# Side-chain substitutions in a minibinder against a hemerythrin-like protein

The starting design was a 63-residue minibinder that laid its first helix across a mostly helical patch of a hemerythrin-like domain-containing protein from *Rhodopirellula* sp. Every structure here was computed, and every verdict on binding is a prediction from a modelled interface, not a measurement.

Target: MEAMMAVTTATSTKVLVVNSAFLQEIKDGNPNLADAMQHLHHLCSSNETISQISCELTKVLNTLRMELALQFALEEAYGYVEVCKSHLHDLSEAAQSTRSEHNVLYGAITELAEAAEELQYRGVESEQLRTLIDDTCEFSRQLHHHEQAENDLIDQSFDLR

Starting design: MSEKEMKLIIQFIRLLREVMRVVFKIEMAEPSGDNPNVEELTAELYELQKELEEVRKQIDEEQ

Computed backbone of the complex, before any changes:
Amino acid sequence: MEAMMAVTTATSTKVLVVNSAFLQEIKDGNPNLADAMQHLHHLCSSNETISQISCELTKVLNTLRMELALQFALEEAYGYVEVCKSHLHDLSEAAQSTRSEHNVLYGAITELAEAAEELQYRGVESEQLRTLIDDTCEFSRQLHHHEQAENDLIDQSFDLR
Amino acid sequence: MSEKEMKLIIQFIRLLREVMRVVFKIEMAEPSGDNPNVEELTAELYELQKELEEVRKQIDEEQ
């Protein structure tokens, strides 16, 4: 009897949405991440020597790995919230999809940073470095798309109080 | 949620980010034996944690 009441109450209809004020603050409050993303974009367009690119790329990828770990943790703790407002299902699908991209992006940046460190230490040069640069440029586009999706969520969300 | 509570939570988020960043830097320093920065980072962490706890208490007072 109590289990039936618990199943039929609104407590089983929580949906995920964004807290627009907190998510916006978290995204705006990390200039280190913004700078690292910009630096990565420059490296993807660079025609510098292979050794200069490899060292600088390793540094930027390691910075991104750290800053994304911090950013995603804060976003998931304070920017993405569960609410008992089932009429927000359309917003919830977009929020769930966008939050799920954190694991994919963090796995990708981790793999890129590790690959860059290995190339720097092993001295394996042009073809493996080209592959890493190509993969890094694809990651940069994916991260940009993710950031735009979060901006869209913020724009679509009103103050939910 | 009041405007005051929201501002306190934003302040808490900013402090927590800095705490997490200092912890990360300490972890990066330990494996190689570059120890001059660890003492400074540990002192910074202690001060940030004091600030974080003070803001948490203020949030509790608003709730």
């Amino acid at each position: 009897m109590e289990a039936m009441m618990a199943v039929t109450t609104a407590t089983s209809t929580k949906v995920l949405v964004v807290n627009s004020a907190f998510l916006q603050e978290i995204k705006d409050g990390n200039p280190n991440l913004a700078d690292a993303m910009q630096h990565l974009h420059h490296l993807c367009s660079s025609n510098e020597t292979i050794s200069q690119i490899s060292c600088e790329l390793t540094k930027v990828l390691n910075t991104l790995r750290m800053e994304l770990a911090l950013q995603f943790a804060l976003e998931e703790a304070y920017g993405y919230v569960e609410v008992c407002k089932s009429h927000l299902h359309d917003l919830s699908e977009a929020a769930q999809s966008t939050r799920s991209e954190h694991n994919v992006l963090y796995g990708a940046i981790t793999e890129l940073a590790e690959a860059a460190e290995e190339l720097q230490y092993r001295g394996v040069e042009s073809e493996q470095l080209r592959t890493l640069i190509d993969d890094t440029c694809e990651f940069s586009r994916q991260l940009h798309h993710h950031e735009q999706a979060e901006n869209d969520l913020i724009d679509q969300s009103f103050d939910l109080r | 949620m009041s405007e005051k509570e929201m501002k306190l939570i934003i302040q808490f988020i900013r402090l927590l980010r800095e705490v997490m960043r200092v912890v990360f830097k300490i972890e990066m320093a330990e494996p190689s034996g570059d120890n001059p920065n660890v003492e400074e980072l540990t002192a910074e962490l202690y001060e940030l944690q004091k600030e974080l706890e003070e803001v948490r208490k203020q949030i509790d007072e608003e709730q």

At one end, binder residues M1, I9 and I10 gathered around target F22, while binder R14 paired with target E25. In the middle, binder F12, I13, L16 and M20 covered a hydrophobic stretch formed by target I26, L70, L74 and Y78, and binder R17 made hydrogen bonds alongside. At the other end, binder R21 and F24 met target E67 and M66. Each trial began from the best design so far, the parent sequence.

## Trial 1: R17→L + F24→V

Binder R17 hydrogen-bonded to target Q71 and the backbone of I26 and G29, and touched N30 and L74. Binder F24 rested on target M66. Against the parent sequence, this pair lost heavily on predicted binding. Leucine kept some packing but made no hydrogen bonds, valine hardly reached the target, and binder R21 lost its salt bridge. Either substitution could have been costly.

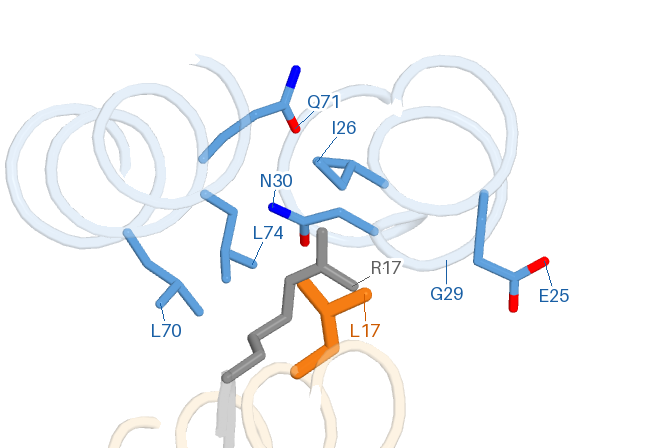
R17→L beside target I26, G29, Q71 and L74, with the old side chain gray, the new one orange and target residues blue. Dashes in these pictures mark polar contacts in a single prediction; the discussion ignores those that don't recur across predictions.

## Trial 2: I13→M + R17→E

Binder I13 lay against target I26, L74 and Y78, one turn from R17 and its hydrogen bonds. Predicted binding worsened sharply, and the complex could not be modelled with confidence. Glutamate cannot donate hydrogen bonds to backbone carbonyls as arginine can, a plausible cause, though methionine's share is unknown.

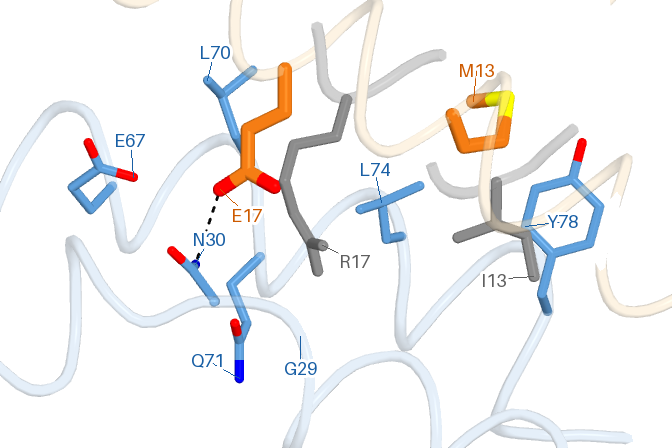
I13→M and R17→E with target G29, N30, Q71, L74 and Y78.

## Trial 3: M20→Q

Binder M20 sat on target L70 and L74. The variant was probably a worse binder, by the prediction. Glutamine found a hydrogen bond to the target's M66 backbone but left L74, and binder L16 and R21 also lost contacts. A polar amide seems a poor trade for methionine against two leucines.

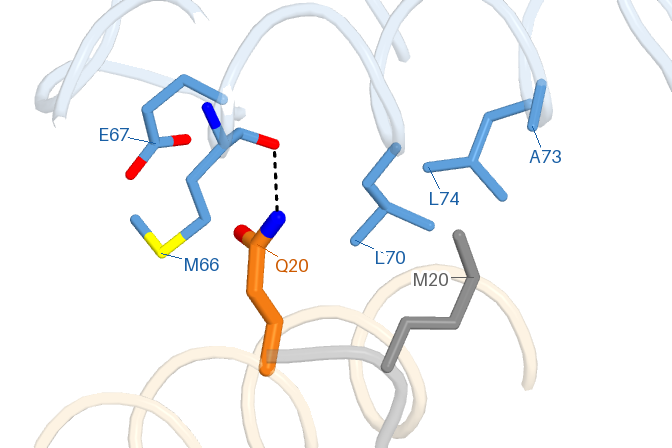
M20→Q with target M66, L70 and L74.

## Trial 4: M6→Y + F24→R

Binder M6 only grazed target A21 and F22, while F24 leaned on target M66. The pair was predicted to lose to the parent sequence by a wide margin. Tyrosine packed against A21 and F22, and the new arginine bonded to target T63 and E67. Binder R21, however, lost E67 and L70, so the newcomer may have displaced a more useful interaction.

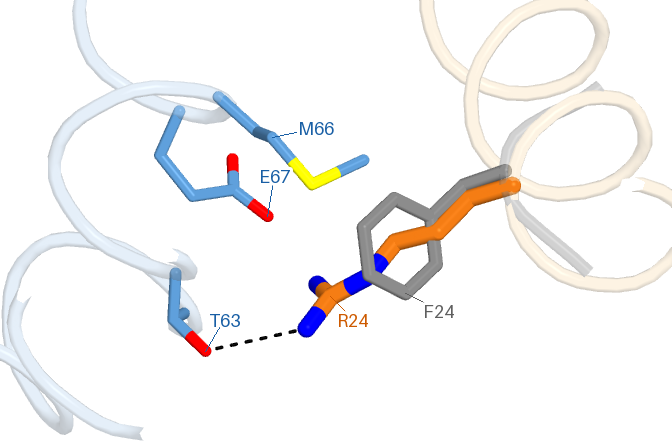
F24→R with target T63, M66 and E67, the old binder laid onto the new pose.

## Trial 5: R17→P

This substitution changed only binder R17, which linked the target's I26 and G29 backbone with Q71. Modelled binding fell steeply. Proline touched target L70 and L74 but supplied none of those hydrogen bonds, and it probably strained the helix too.

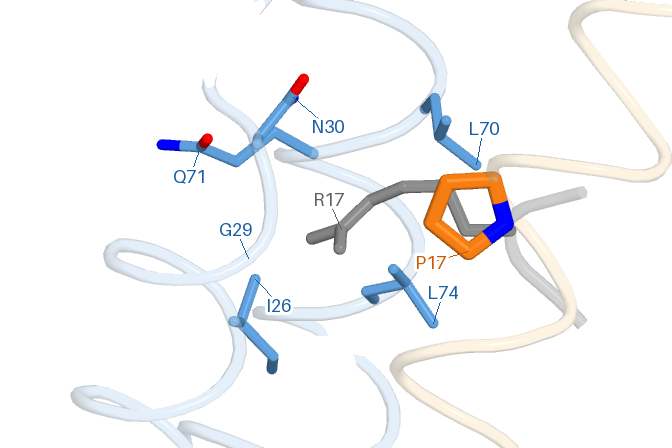
R17→P with target I26, G29, L70, Q71 and L74.

## Trial 6: M6→Y + F24→D

Binder M6 was at the fringe near target A21 and F22, and F24 covered target M66. The result was a much weaker predicted binder. Tyrosine again gained packing, while aspartate scarcely met M66. A short acid is an unlikely match for methionine next to acidic E67, but Y6 was never tested alone and could share the blame.

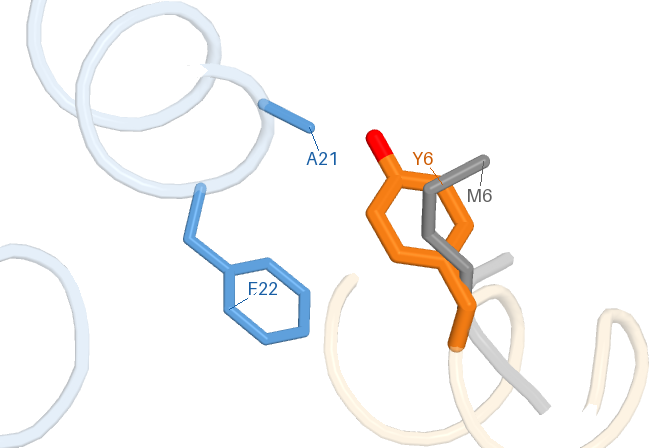
M6→Y with target A21 and F22.

## Trial 7: R14→K + L16→Q

Binder R14 formed a salt bridge with target E25, and L16 touched target L74. On predicted binding, the pair roughly tied with the parent sequence, which stayed in place. Lysine only brushed E25, while glutamine kept L74 and added packing and a hydrogen bond with target Y78. Either the salt bridge mattered little or the new bond offset its loss.

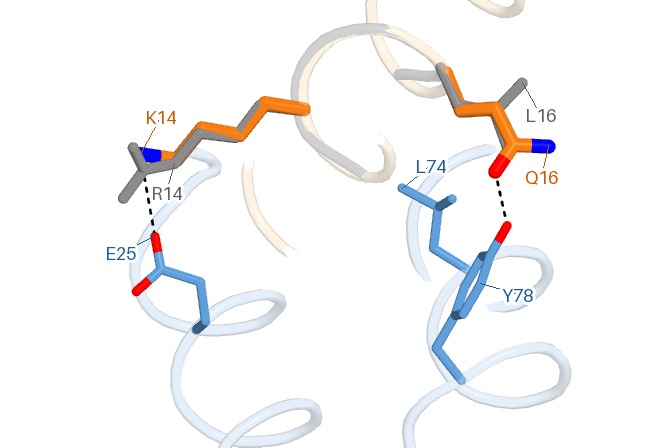
R14→K and L16→Q with target E25, L74 and Y78.

## Trial 8: R14→Y + L16→N

The same binder positions, facing target E25 and L74, now took an aromatic ring and a short amide. Computed binding deteriorated badly, with no reliable placement of the binder. Tyrosine has no positive charge for E25, and asparagine is shorter and less suited to helices than glutamine, but the cause remained unresolved.

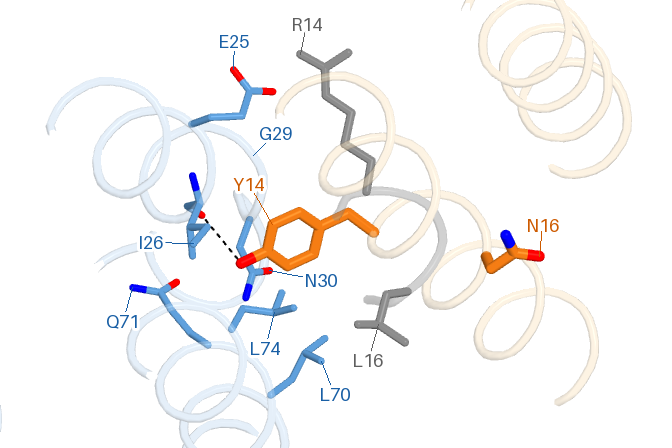
R14→Y and L16→N with target residues including E25 and L74.

## Trial 9: I9→R + R21→M

Binder I9 touched target F22, while R21 paired with target E67 and lay across L70. The prediction was for a far poorer binder. R9 still met F22, and methionine packed against target M66 and L70 without any salt bridge. Losing that charge pair is a likely contributor, as is putting a charge beside F22.

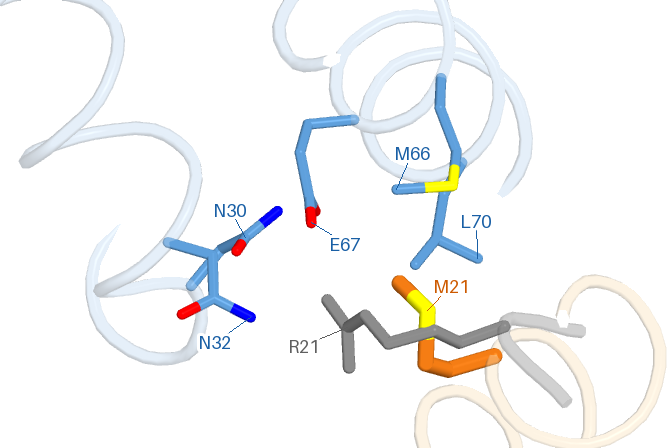
R21→M with target M66, E67 and L70.

## Trial 10: I10→F

Binder I10 nestled against target F22 and E25. Against the parent sequence, phenylalanine won on predicted binding. It kept both neighbours and reached target A21. Elsewhere, binder R21 gained target M66 and binder F12 lost target Y78. The broader ring probably covered this hydrophobic spot more fully. F10 was carried forward.

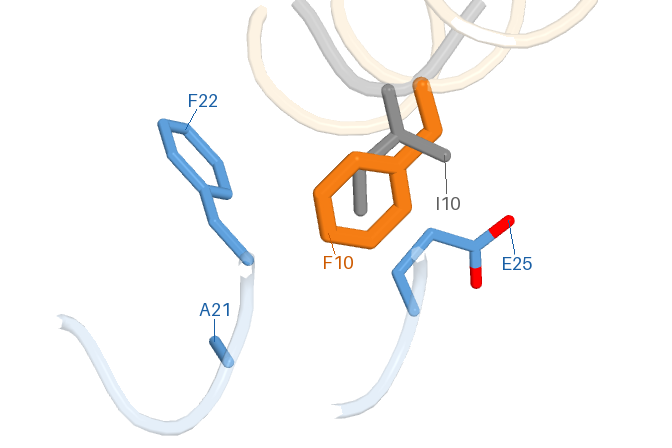
I10→F with target A21, F22 and E25.

## Trial 11: F10→W + F24→G

In the new parent sequence, binder F10 covered target A21, F22 and E25, and F24 touched target M66 and A69. Expected binding dropped drastically, and no dependable pose emerged. Glycine removes a packing side chain and tends to loosen helices, while tryptophan may have been too large at position 10.

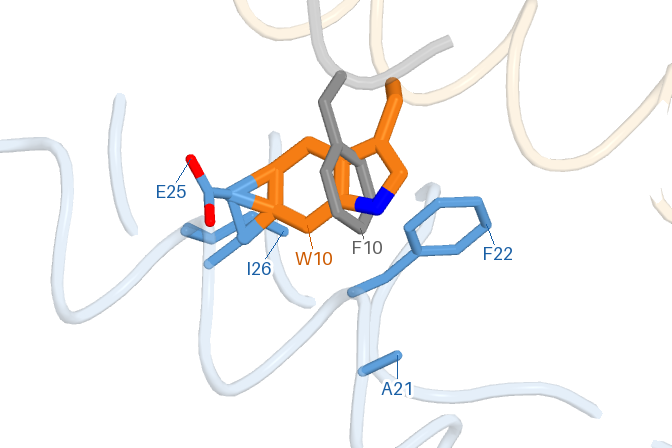
F10→W with target A21, F22, E25 and I26.

## Trial 12: R17→Q

Binder R17 still bonded to target I26, G29 and Q71. Glutamine gave a much worse predicted binder. It kept the backbone hydrogen bond to I26 but lost the others, and binder L16 and M20 came off target L74. Polarity alone apparently could not replace arginine's reach and multiple donors.

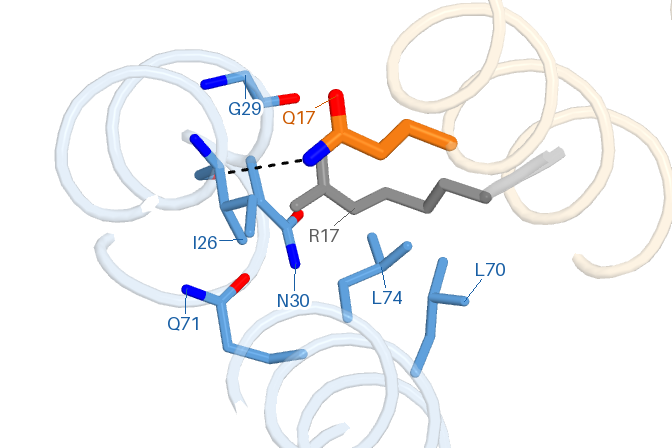
R17→Q with target I26, G29, Q71 and L74.

## Trial 13: R21→L + K25→W

Binder R21 paired with target E67 and touched M66 and L70, while binder K25 also met M66. The pair fell far behind the parent sequence in predicted binding, and its pose was uncertain. Both substitutions removed a positive charge near acidic E67, which may explain the loss.

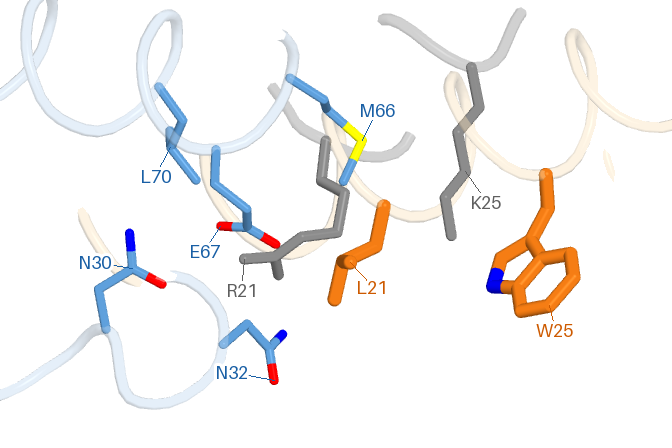
R21→L and K25→W with target M66, E67 and L70.

## Trial 14: R21→E

This substitution reversed the charge of binder R21, the partner of target E67. Binding was predicted to suffer greatly. Glutamate hydrogen-bonded to target N32 but sat close to E67, probably turning an attraction into a repulsion.

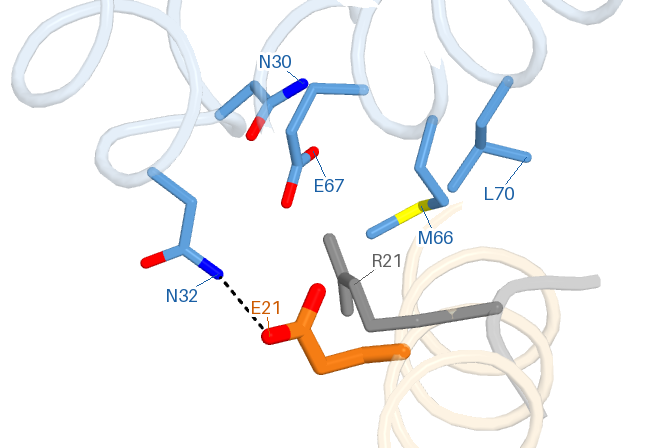
R21→E with target N32, M66, E67 and L70.

## Trial 15: R17→F + K25→D

Binder R17 held its hydrogen bonds to target I26, G29 and Q71, and binder K25 lay against target M66. This variant was modelled as a far weaker binder. The pose shifted, with phenylalanine touching target I26, G29, N30, L70 and L74 and aspartate making no lasting contact. Broad packing seemingly did not replace the hydrogen bonds, though the added acid may also have hurt.

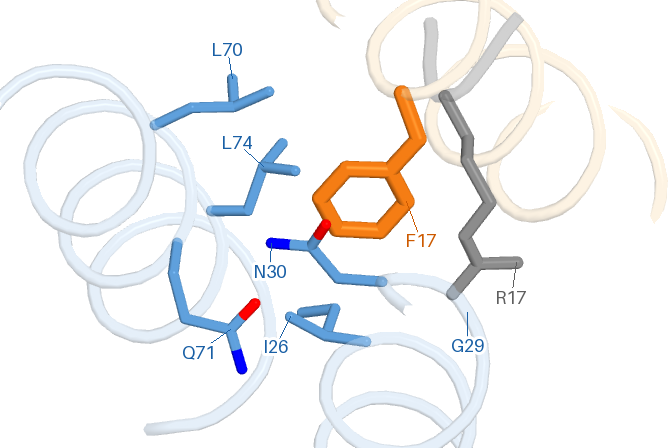
R17→F with target I26, G29, N30, L70, Q71 and L74, the old binder laid onto the new pose.

## Trial 16: V22→T

Binder V22 had no consistent contact with the target. Predicted binding came out about level with the parent sequence, which was retained. Threonine also stayed clear of the target, as might be expected of a similarly shaped residue outside the interface.

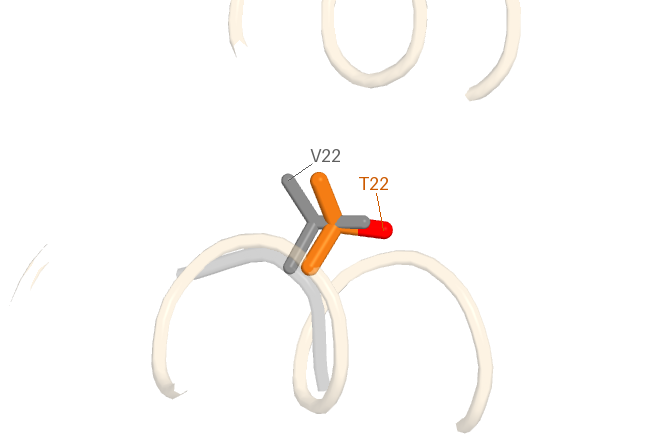
V22→T, with no target residue near enough to draw.

## Trial 17: I13→F + F24→W

Binder I13 touched target L74 and Y78, and F24 rested on target M66 and A69. Predicted binding improved. F13 gave up L74 but spanned target F22, I26 and Y78, while W24 kept its position's contacts and added target R65. Binder F12 also regained Y78. Larger rings plausibly filled out the interface, although neither can be credited alone. Both were carried forward.

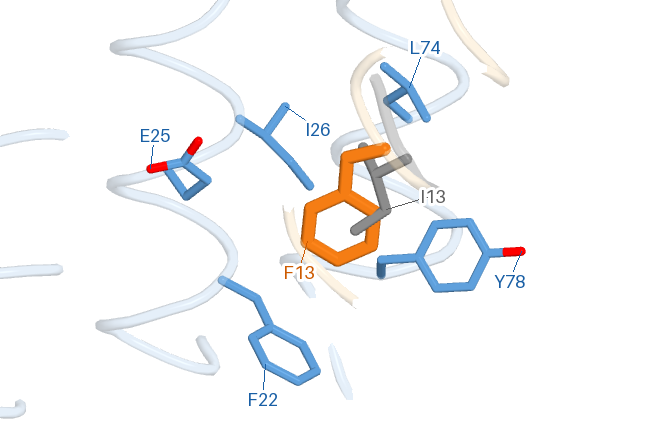
I13→F with target F22, I26, L74 and Y78.

## Trial 18: R21→L

Binder R21 still joined packing on target M66 and L70 with a salt bridge to E67. Leucine made for a far worse predicted binder, with no trustworthy pose. Since nothing else changed, this supports the idea that the position needed arginine's charge and length.

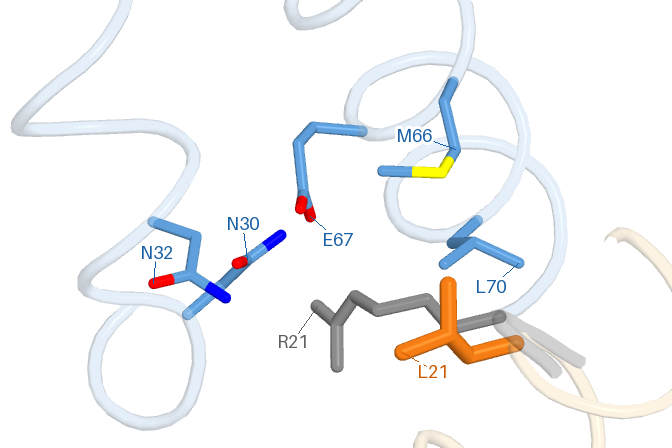
R21→L with target M66, E67 and L70.

## Trial 19: R17→N

Binder R17 bonded to target I26, G29 and Q71 while touching N30, L70 and L74. Against the parent sequence, asparagine lost heavily on predicted binding, and the model could not place the binder confidently. It was probably too short to bridge those partners.

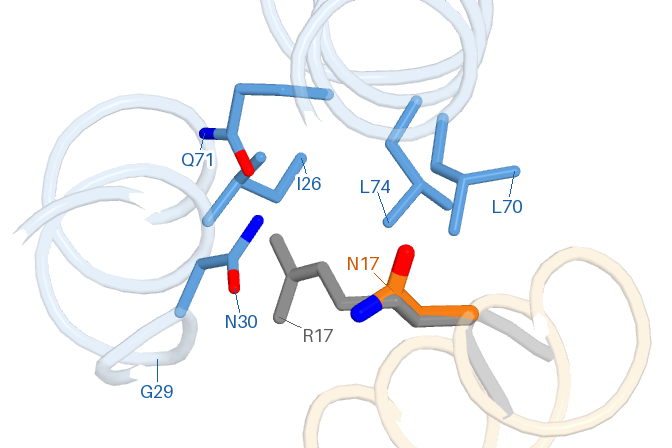
R17→N with target I26, G29, N30, L70, Q71 and L74, the variant laid onto the earlier design's pose.

## The final design

The best design came from trial 17 and carried I10→F + I13→F + F24→W. It had a confidently modelled interface and was predicted to bind far better than the start.

Final design: MSEKEMKLIFQFFRLLREVMRVVWKIEMAEPSGDNPNVEELTAELYELQKELEEVRKQIDEEQ

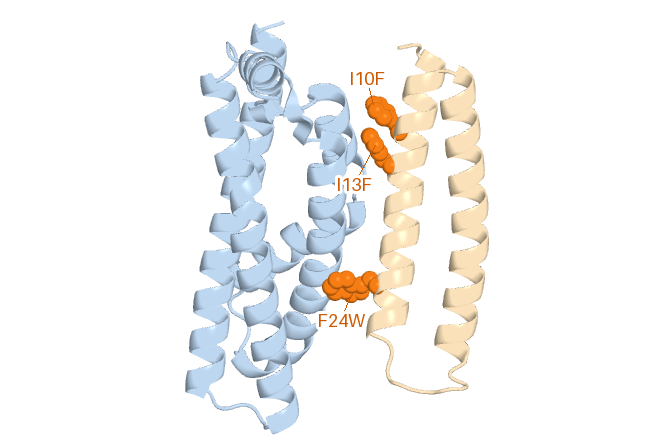
The whole final complex, with the target pale blue, the binder pale orange and side chains that differ from the start as orange spheres.

## What this target wants

The predictions favor two arginines set in a hydrophobic helix face. Binder R17 reached target Q71 and the backbone of I26 and G29, and binder R21 paired with target E67 while lying across L70. Every variant that replaced either was predicted to bind far worse, including single substitutions at each.

Around them, the predictions favor aromatic packing: phenylalanine at binder position 10 against target F22, and the combination of F13 against target I26 and Y78 with W24 against target R65, M66 and A69. Binder position 20 did better with methionine than glutamine over target L70 and L74. There was some latitude at binder positions 14 and 16, which accepted lysine plus glutamine but not tyrosine plus asparagine, and at the outlying position 22.

They argue against shortening or neutralizing R17 or R21, and against putting an acid beside target E67. Small or charged residues at binder position 24 also look risky, though these were only tested alongside other substitutions.